# Fitting a minibinder to a MOSC domain-containing protein

The target was a bacterial MOSC domain-containing protein.

Target sequence: MYVRELWRYPVKSLRGERLESAALAEEGVPGDRVVHVRQNDRVATARTRHRLLGLDGTTGPDGGVLVNGFPWDDPRAAELIRQAAGPGAEPAWYTGPERFDVLPLLVATDGAIDAFGHDGRRLRPNIVVGGVRGLAERDWPGKVLRIGEALIGVRTLRARCIVTTIDPDDGSQNLDVLRRIHREFDTGLALNCWVAHPGTIRPGDPVELLDPSELDHPLPEPRPGGWIVGAPYLVP

Starting binder: MKKALKDMNLNELLIEFDYVIVLNYDDDGKLVDPQALRDFFSELTPEQAKAVIEDAEGYASMAEQIKKALA

Structure prediction before any mutation:
């Protein structure tokens, strides 16, 4: 098994960028989801603002976040976001763990993407592991991935949402994509993961699947993402 | 075992709602089982119900169908 693809999504709900390397840290891929869209004191996402997926989130040479090539806090970026998400929508900076829906990393495998039968970009993974036979990833919860010095804890299969129904190129919606995930994958596809030990990874690097008992030390527990139920839809 | 809807965080709850939608709407986006929506909402706290309805307003036609089914 090997690292096939690396991805970062600097702006939550926008398209991401393919990486030639990732310096994995506690926050996952540095610069991942550090900008989000606010609207009426809430996080607005592609779940309801599907046109956000038509904008490109990238990282400039200086590490700054760009929206279609404009700095994220530039009036032109704000205009693009307002056009995609509607009145009152604006970009905001936030680096706390709450910015992730579950955990800092999403890991997919080539075998599961092939079984899925749609574009793997619909899954929005940070890491795609290649050389995986069929649905072998479904046995990985509770295991560890070792990639050089990096250790990645595998928590659970990721419950998929309606964002998977949006075509990554033309923005068209196909509800059958999510119906298939429900029927054929028991709602779960790809893996919620965290960085248990930092390290720089690159496409082509070997990936080893380990049992936690093979490690000299217990893995640190991840800080969960997500928003508090019963509170307003707030970003701290 | 399935976690009770009232005990779910907003992310988990909205994923459950996504499956209520895709299982009870036809390929033309028409709600074919309004009772499935009423059953889902009957399990929510008032705060959860408000949050789901507000999320659904991003789907202009879907919010109207939900409001009609709950009326």
């Amino acid at each position: 098994m090997y690292v096939r693809e690396l991805w970062r999504y600097p702006v939550k709900s926008l398209r991401g960028e393919r990486l030639e390397s990732a310096a994995l840290a506690e926050e996952g891929v540095p610069g991942d989801r550090v900008v989000h869209v606010r609207q009426n004191d809430r996080v607005a996402t592609a779940r309801t603002r599907h046109r956000l997926l038509g904008l490109d989130g990238t990282t400039g040479p200086d590490g700054g976040v760009l929206v279609n090539g404009f700095p994220w806090d530039d009036p032109r970026a704000a205009e693009l976001i307002r056009q995609a998400a509607g009145p009152g929508a604006e970009p905001a900076w936030y680096t706390g763990p709450e910015r992730f829906d579950v955990l800092p990393l999403l890991v997919a495998t080539d075998g599961a993407i092939d079984a899925f039968g749609h574009d793997g970009r619909r899954l929005r993974p940070n890491i795609v592991v290649g050389g995986v036979r069929g649905l072998a990833e479904r046995d990985w919860p509770g295991k560890v991935l070792r990639i050089g010095e990096a250790l990645i804890g595998v928590r659970t299969l990721r419950a998929r949402c309606i964002v998977t129904t949006i075509d990554p190129d033309d923005g068209s919606q196909n509800l059958d994509v999510l119906r298939r995930i429900h029927r054929e994958f028991d709602t779960g596809l790809a893996l919620n993961c965290w960085v248990a030990h930092p390290g720089t990874i690159r496409p082509g690097d070997p990936v080893e699947l380990l049992d936690p008992s093979e490690l000299d030390h217990p893995l640190p527990e991840p800080r969960p993402g997500g928003w508090i139920v019963g509170a307003p839809y707030l970003v701290p | 075992m399935k976690k009770a809807l009232k005990d779910m965080n907003l992310n988990e709850l909205l994923i459950e709602f996504d499956y209520v939608i895709v299982l009870n709407y036809d390929d033309d986006g028409k709600l074919v089982d309004p009772q499935a929506l009423r059953d889902f909402f009957s399990e929510l706290t008032p705060e959860q119900a408000k949050a789901v309805i507000e999320d659904a307003e991003g789907y202009a036609s879907m919010a109207e169908q939900i409001k009609k089914a709950l009326a």

All structures and binding effects described here were computed, not measured.

## The first helix and its flanking loops

The D18K mutant was one to drop, predicted to bind far worse than the starting design, our initial baseline. On the binder's first helix, D18 had formed a salt bridge with target R47 and a hydrogen bond to the backbone of target I162. The mutant could not be placed reliably on the target, plausibly because lysine repels arginine and cannot accept that hydrogen bond.

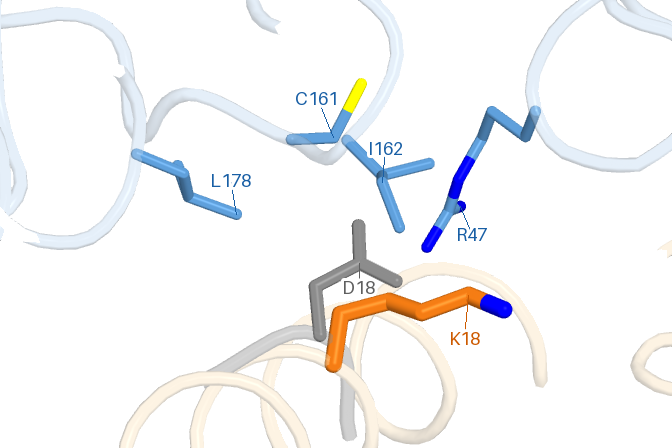
D18K with target R47, C161, I162 and L178, showing the old side chain in gray, the new in orange and target residues in blue. Throughout, dashed lines are the polar contacts of just the one model drawn; the text counts only contacts that most of the models share.

L10V with Y25S probably improved binding, according to the prediction, and became the baseline. V10 gave up a faint contact with target W227 and V229. In the loop after the helix, S25 kept the backbone hydrogen bond to target R179 and added another through its hydroxyl. That may have helped, though neither substitution was tested alone.

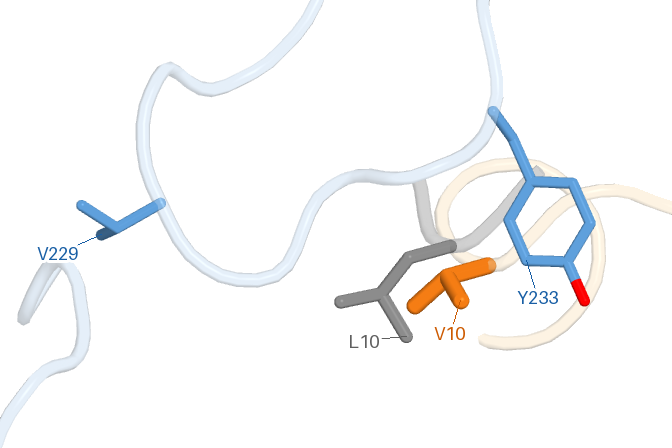
L10V with target V229 and Y233.

Set against the new baseline, M8F came out worse in predicted binding. Neither side chain at this loop position held a steady contact with the target, and binder V22 gained one with target I162, so the contacts did not explain the loss.

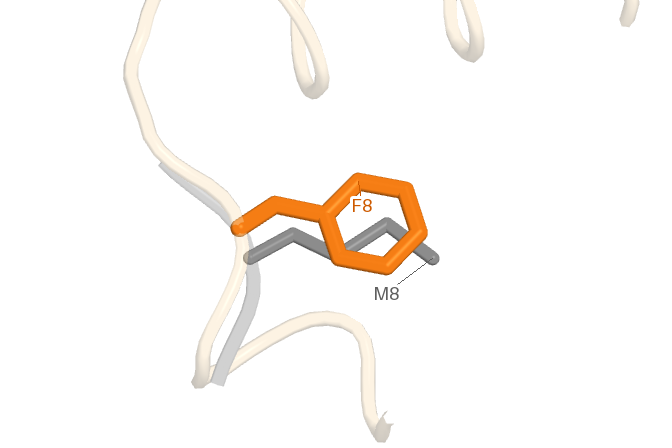
M8F, with no target residue close enough to draw.

## Around the third and fourth helices

Modelled engagement of the target by the A56V mutant waned sharply. A56, on the binder's third helix, had made no lasting target contact, whereas valine grazed target T48 and the binder shifted. The branched side chain may have been too bulky there.

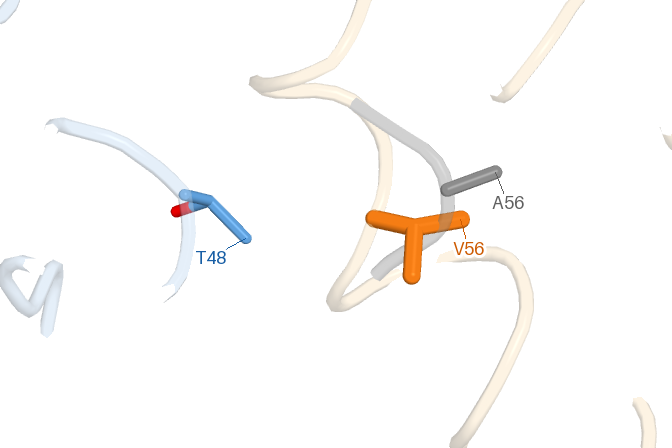
A56V near target T48, with the old binder laid onto the new pose.

For S61K, the computed verdict was weaker binding than the baseline. This fourth-helix position stayed off the target with either residue, and new contacts elsewhere, including binder Y59 against target H50, offered no explanation.

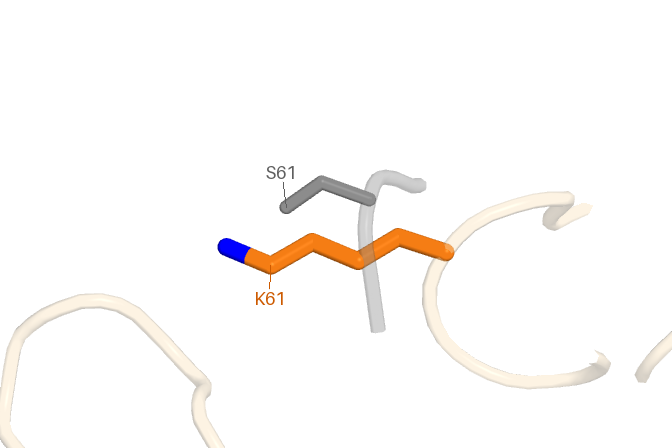
S61K, with the old binder laid onto the new pose and no target residue in range.

## Helical faces and edges near the target's arginines

Together, L14W, Y19W and E54D rendered the binder far less potent in predicted binding. W14 lay against target R47 as leucine had. W19 stayed against target L178, H182 and T187 but, lacking tyrosine's hydroxyl, lost the hydrogen bond to the target's R160 backbone. The shorter D54 lost the salt bridge to target R42. Either polar loss could have mattered.

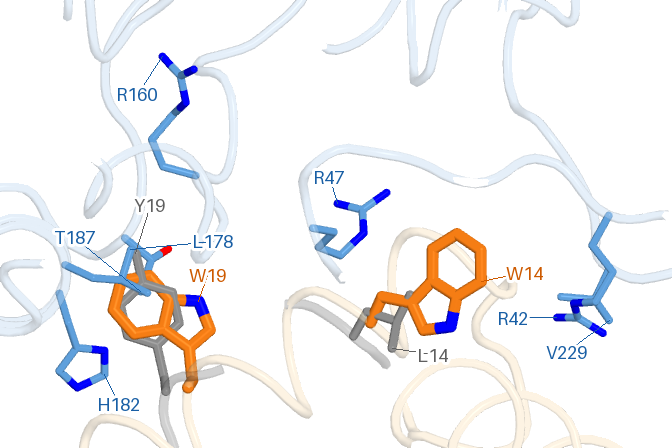
Y19W and L14W with target residues including R47, R160, L178 and H182.

The A60L mutant was discarded, with binding expected to be worse. Alanine on the fourth helix had only brushed target Q173, and leucine found no steady partner, a difference too small to explain the result.

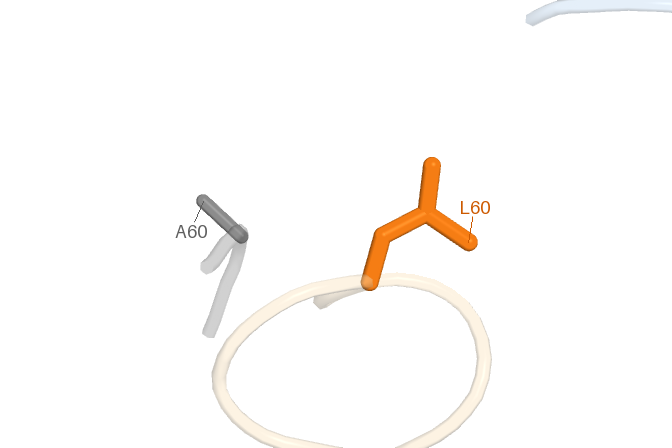
A60L, with the old binder laid onto the new pose and no target residue near enough to show.

I15L, D18H and E57R probably impaired binding, and by a large predicted margin. H18 still touched target R47 but lost the salt bridge and the bond to the target's I162 backbone. The binder shifted, and its D55 also lost a bridge to R47. L15 traded target A159 for C161, while R57 stayed uninvolved. Leaving R47 without its acidic partners was a likely cost.

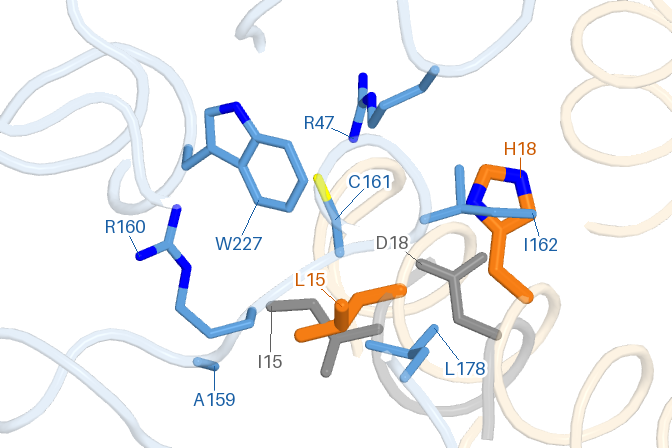
D18H and I15L with target residues including R47, A159, C161 and I162.

Compared with the baseline, L14E with I15W was computed to bind worse. E14 gained salt bridges to target R42 and R47, and W15 spread from target A159 onto R160, C161 and W227. However, binder D18 lost its bond to the target backbone, and binder E54 lost its bridge to R42. The new contacts may have come at the expense of better ones.

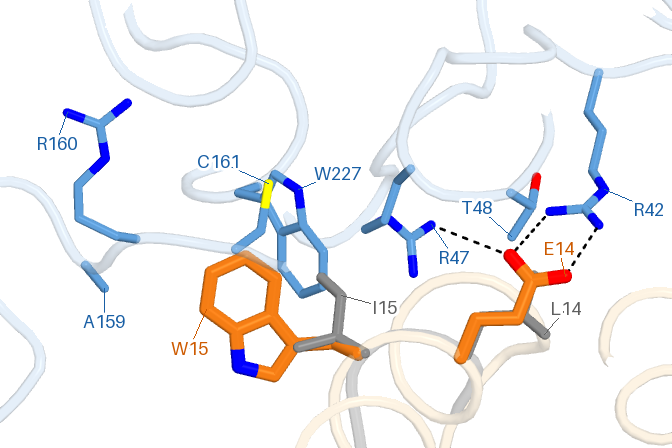
I15W and L14E with target residues including R42, R47, A159 and W227, the old binder laid onto the new pose.

Predicted engagement by the D55H mutant declined. Histidine on the third helix still rested against target R47 and T48, but the salt bridge to R47 vanished and the binder moved. This single substitution suggested that the position needed charge as well as contact.

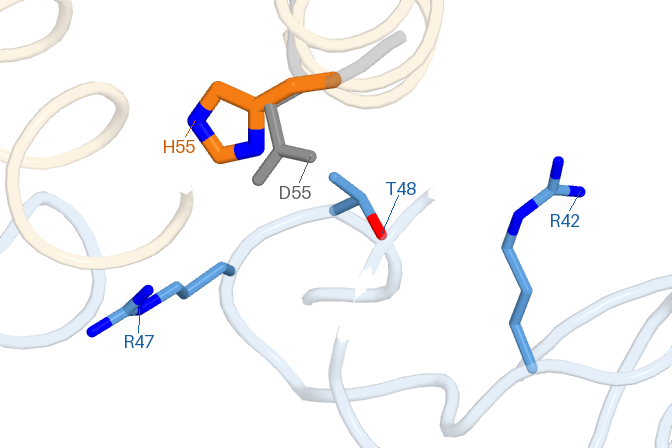
D55H with target R42, R47 and T48.

## The target's C-terminal loop and T48

For V10F, A51D and Y59N, the prediction was improved binding, and all three entered the baseline. F10 reached target I228, where valine had made no steady contact, and D51 added a salt bridge to target R42. Binder position 59 left target I162 and L175 to hydrogen-bond with the target's T48 backbone. The pose also shifted, and no substitution could take sole credit.

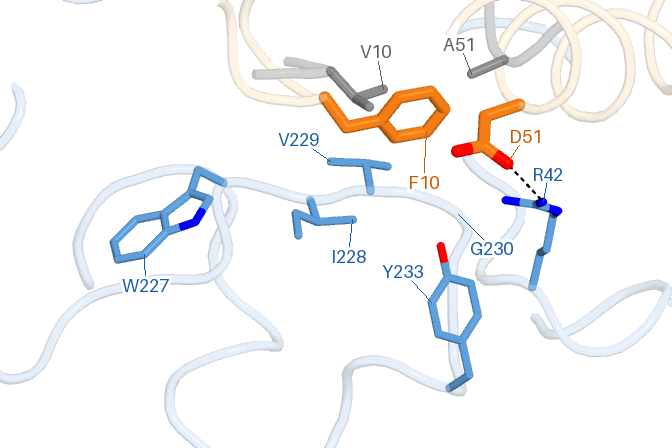
V10F and A51D with target residues including R42, I228 and Y233.

N9Y, F10Y and D26Y left predicted binding about as potent as before, so the baseline stood. Y9 settled against target W227 and I228, Y10 moved to target P232, and the backbone of Y26 bonded to target R179. Binder N59 lost its hydrogen bond to target T48, perhaps offsetting those gains.

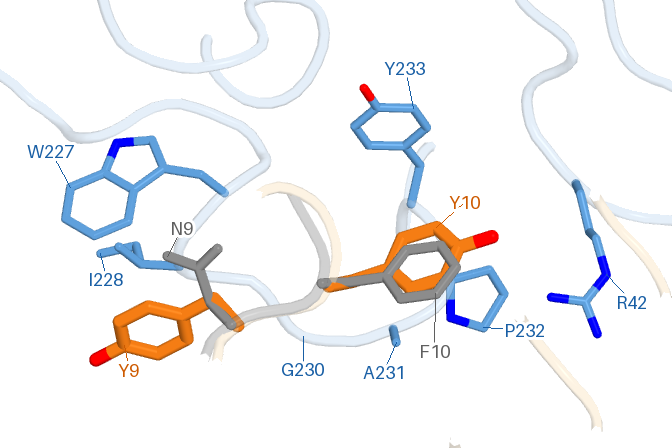
F10Y and N9Y with target residues including W227, I228 and P232.

The mutant combining N11Q and N59Y was dropped, with far worse predicted binding. Q11 made firmer contact with target D101. The restored tyrosine leaned on target R47, T48 and I162 but lacked asparagine's bond to the T48 backbone. A small polar residue may have suited this pose better, although N11Q could also have been responsible.

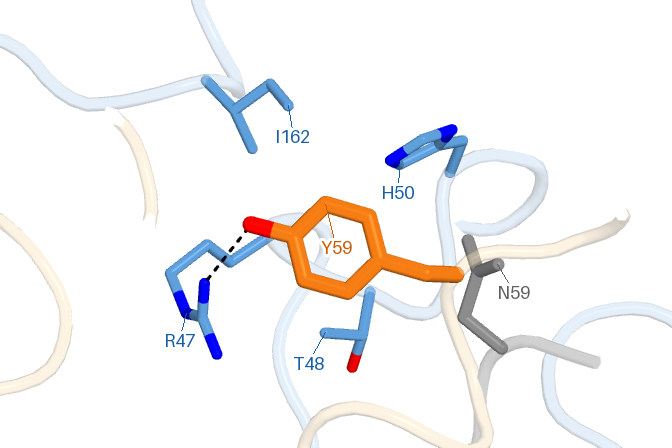
N59Y with target R47, T48, H50 and I162.

## The first helix opposite target I162 and H182

With D18I and D55T, modelled engagement fell steeply. Isoleucine touched target C161 and I162 but could not hydrogen-bond through its side chain, while T55 bonded through its backbone to target T48 and R49. Neither could pair with the charge of target R47 as the aspartates had, a likely reason for the fall.

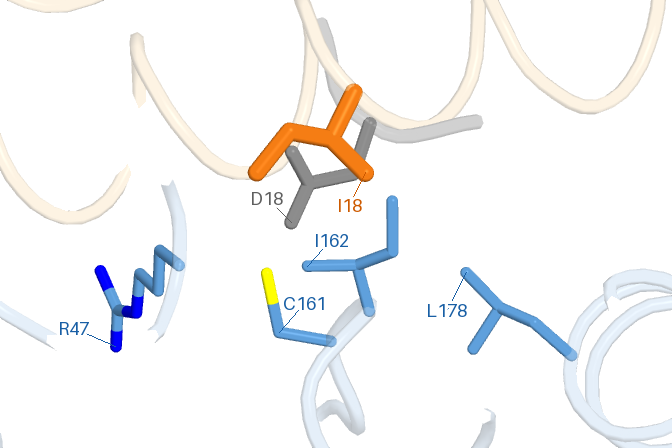
D18I with target R47, C161, I162 and L178.

The computed call on N11I with D18F was weakened binding. I11 found target W227 and Y233, and F18 covered target R47, T48, C161 and I162. This nonpolar contact apparently could not repay the loss of the I162 backbone bond and the salt bridges from binder D18 and D55.

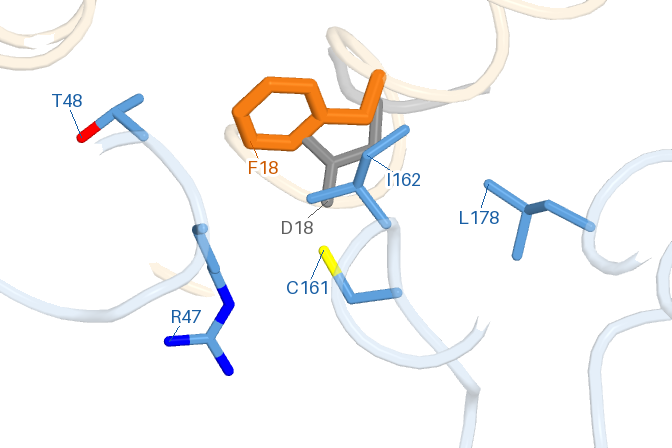
D18F with target R47, T48, C161, I162 and L178.

I21Y made the binder more potent in predicted binding and was carried forward. Neither residue at this first-helix position steadily touched the target, and binder V22 and N59 lost hydrogen bonds to it, so the contacts did not explain the gain. An effect within the binder's own fold was one possibility.

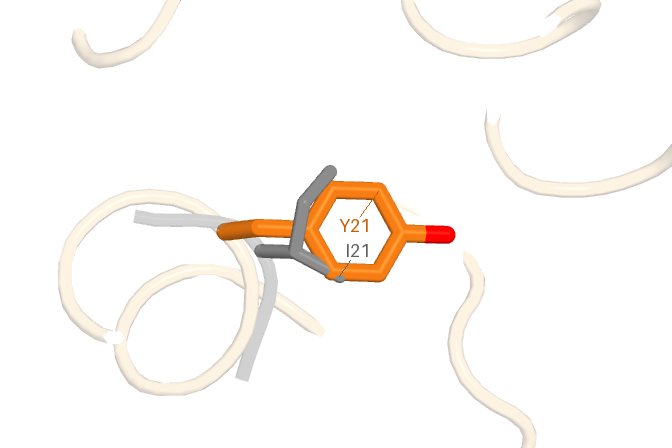
I21Y, with no target residue within drawing distance.

The Y19E, D27N and E54M mutant was set aside as a weaker predicted binder. E19 kept only target H182 from tyrosine's broad footprint. N27 reduced a salt bridge with target R179 to a hydrogen bond, and M54 merely rested against target R42 where glutamate had paired with its charge. Any of these could have contributed.

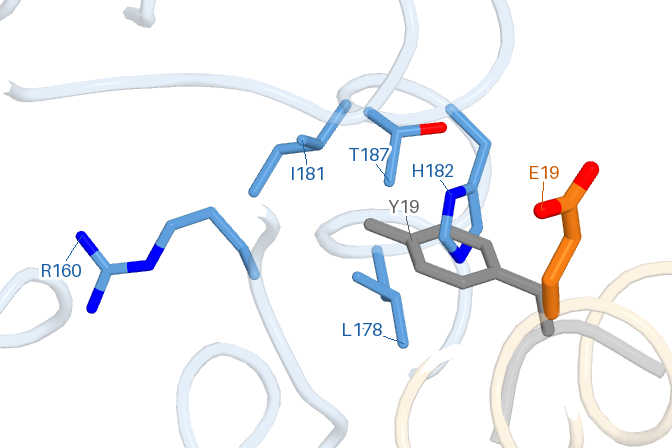
Y19E with target R160, L178, I181, H182 and T187.

N9M, D18Q and D27F probably impaired binding severely, judging by the prediction. M9 added contact with target W227. Q18 preserved the bond to the target's I162 backbone but not the bridge to target R47, and F27 lost the bridge to target R179. Keeping the hydrogen bond seemed insufficient with those charges gone.

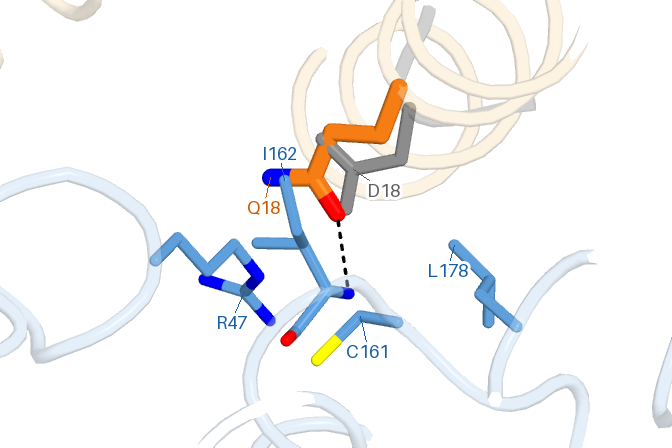
D18Q with target R47, C161, I162 and L178.

## The whole interface

The best design was the baseline established by I21Y. Relative to the start, it carried L10F, I21Y, Y25S, A51D and Y59N, and was predicted to bind far better.

Final binder: MKKALKDMNFNELLIEFDYVYVLNSDDDGKLVDPQALRDFFSELTPEQAKDVIEDAEGNASMAEQIKKALA

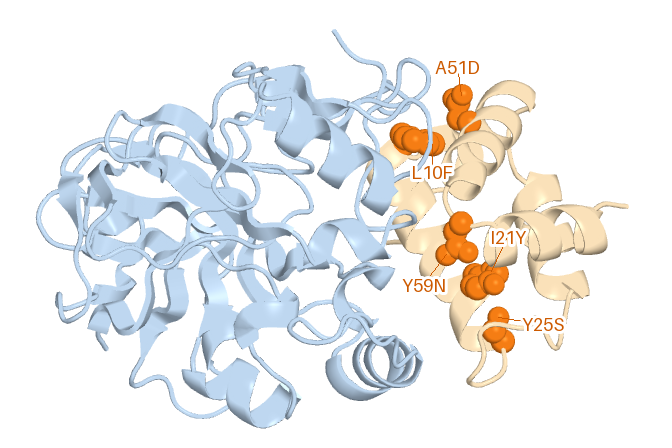
The final complex, with the target pale blue, the binder pale orange and side chains that differ from the start as orange spheres.

The predictions favored acidic binder residues facing the target's arginines: D18 and D55 at R47, D51 and E54 at R42, and D27 at R179. The evidence was clearest for D18 and D55, each of which was also replaced alone.

They also favored a hydrophobic face on the first helix, with binder L14, I15, V22 and L23 against the target and Y19 combining a broad ring with a hydrogen bond to the target's R160 backbone. Aromatic F10 by the target's C-terminal loop and small polar residues at binder positions 25 and 59 were favored only as parts of combinations, while binder Y21 helped without steady contact.

The predictions argued against neutralizing or reversing the acids, and against the larger residues tried at binder positions 8, 56, 60 and 61. Extra contact was generally a poor trade when it cost an existing salt bridge.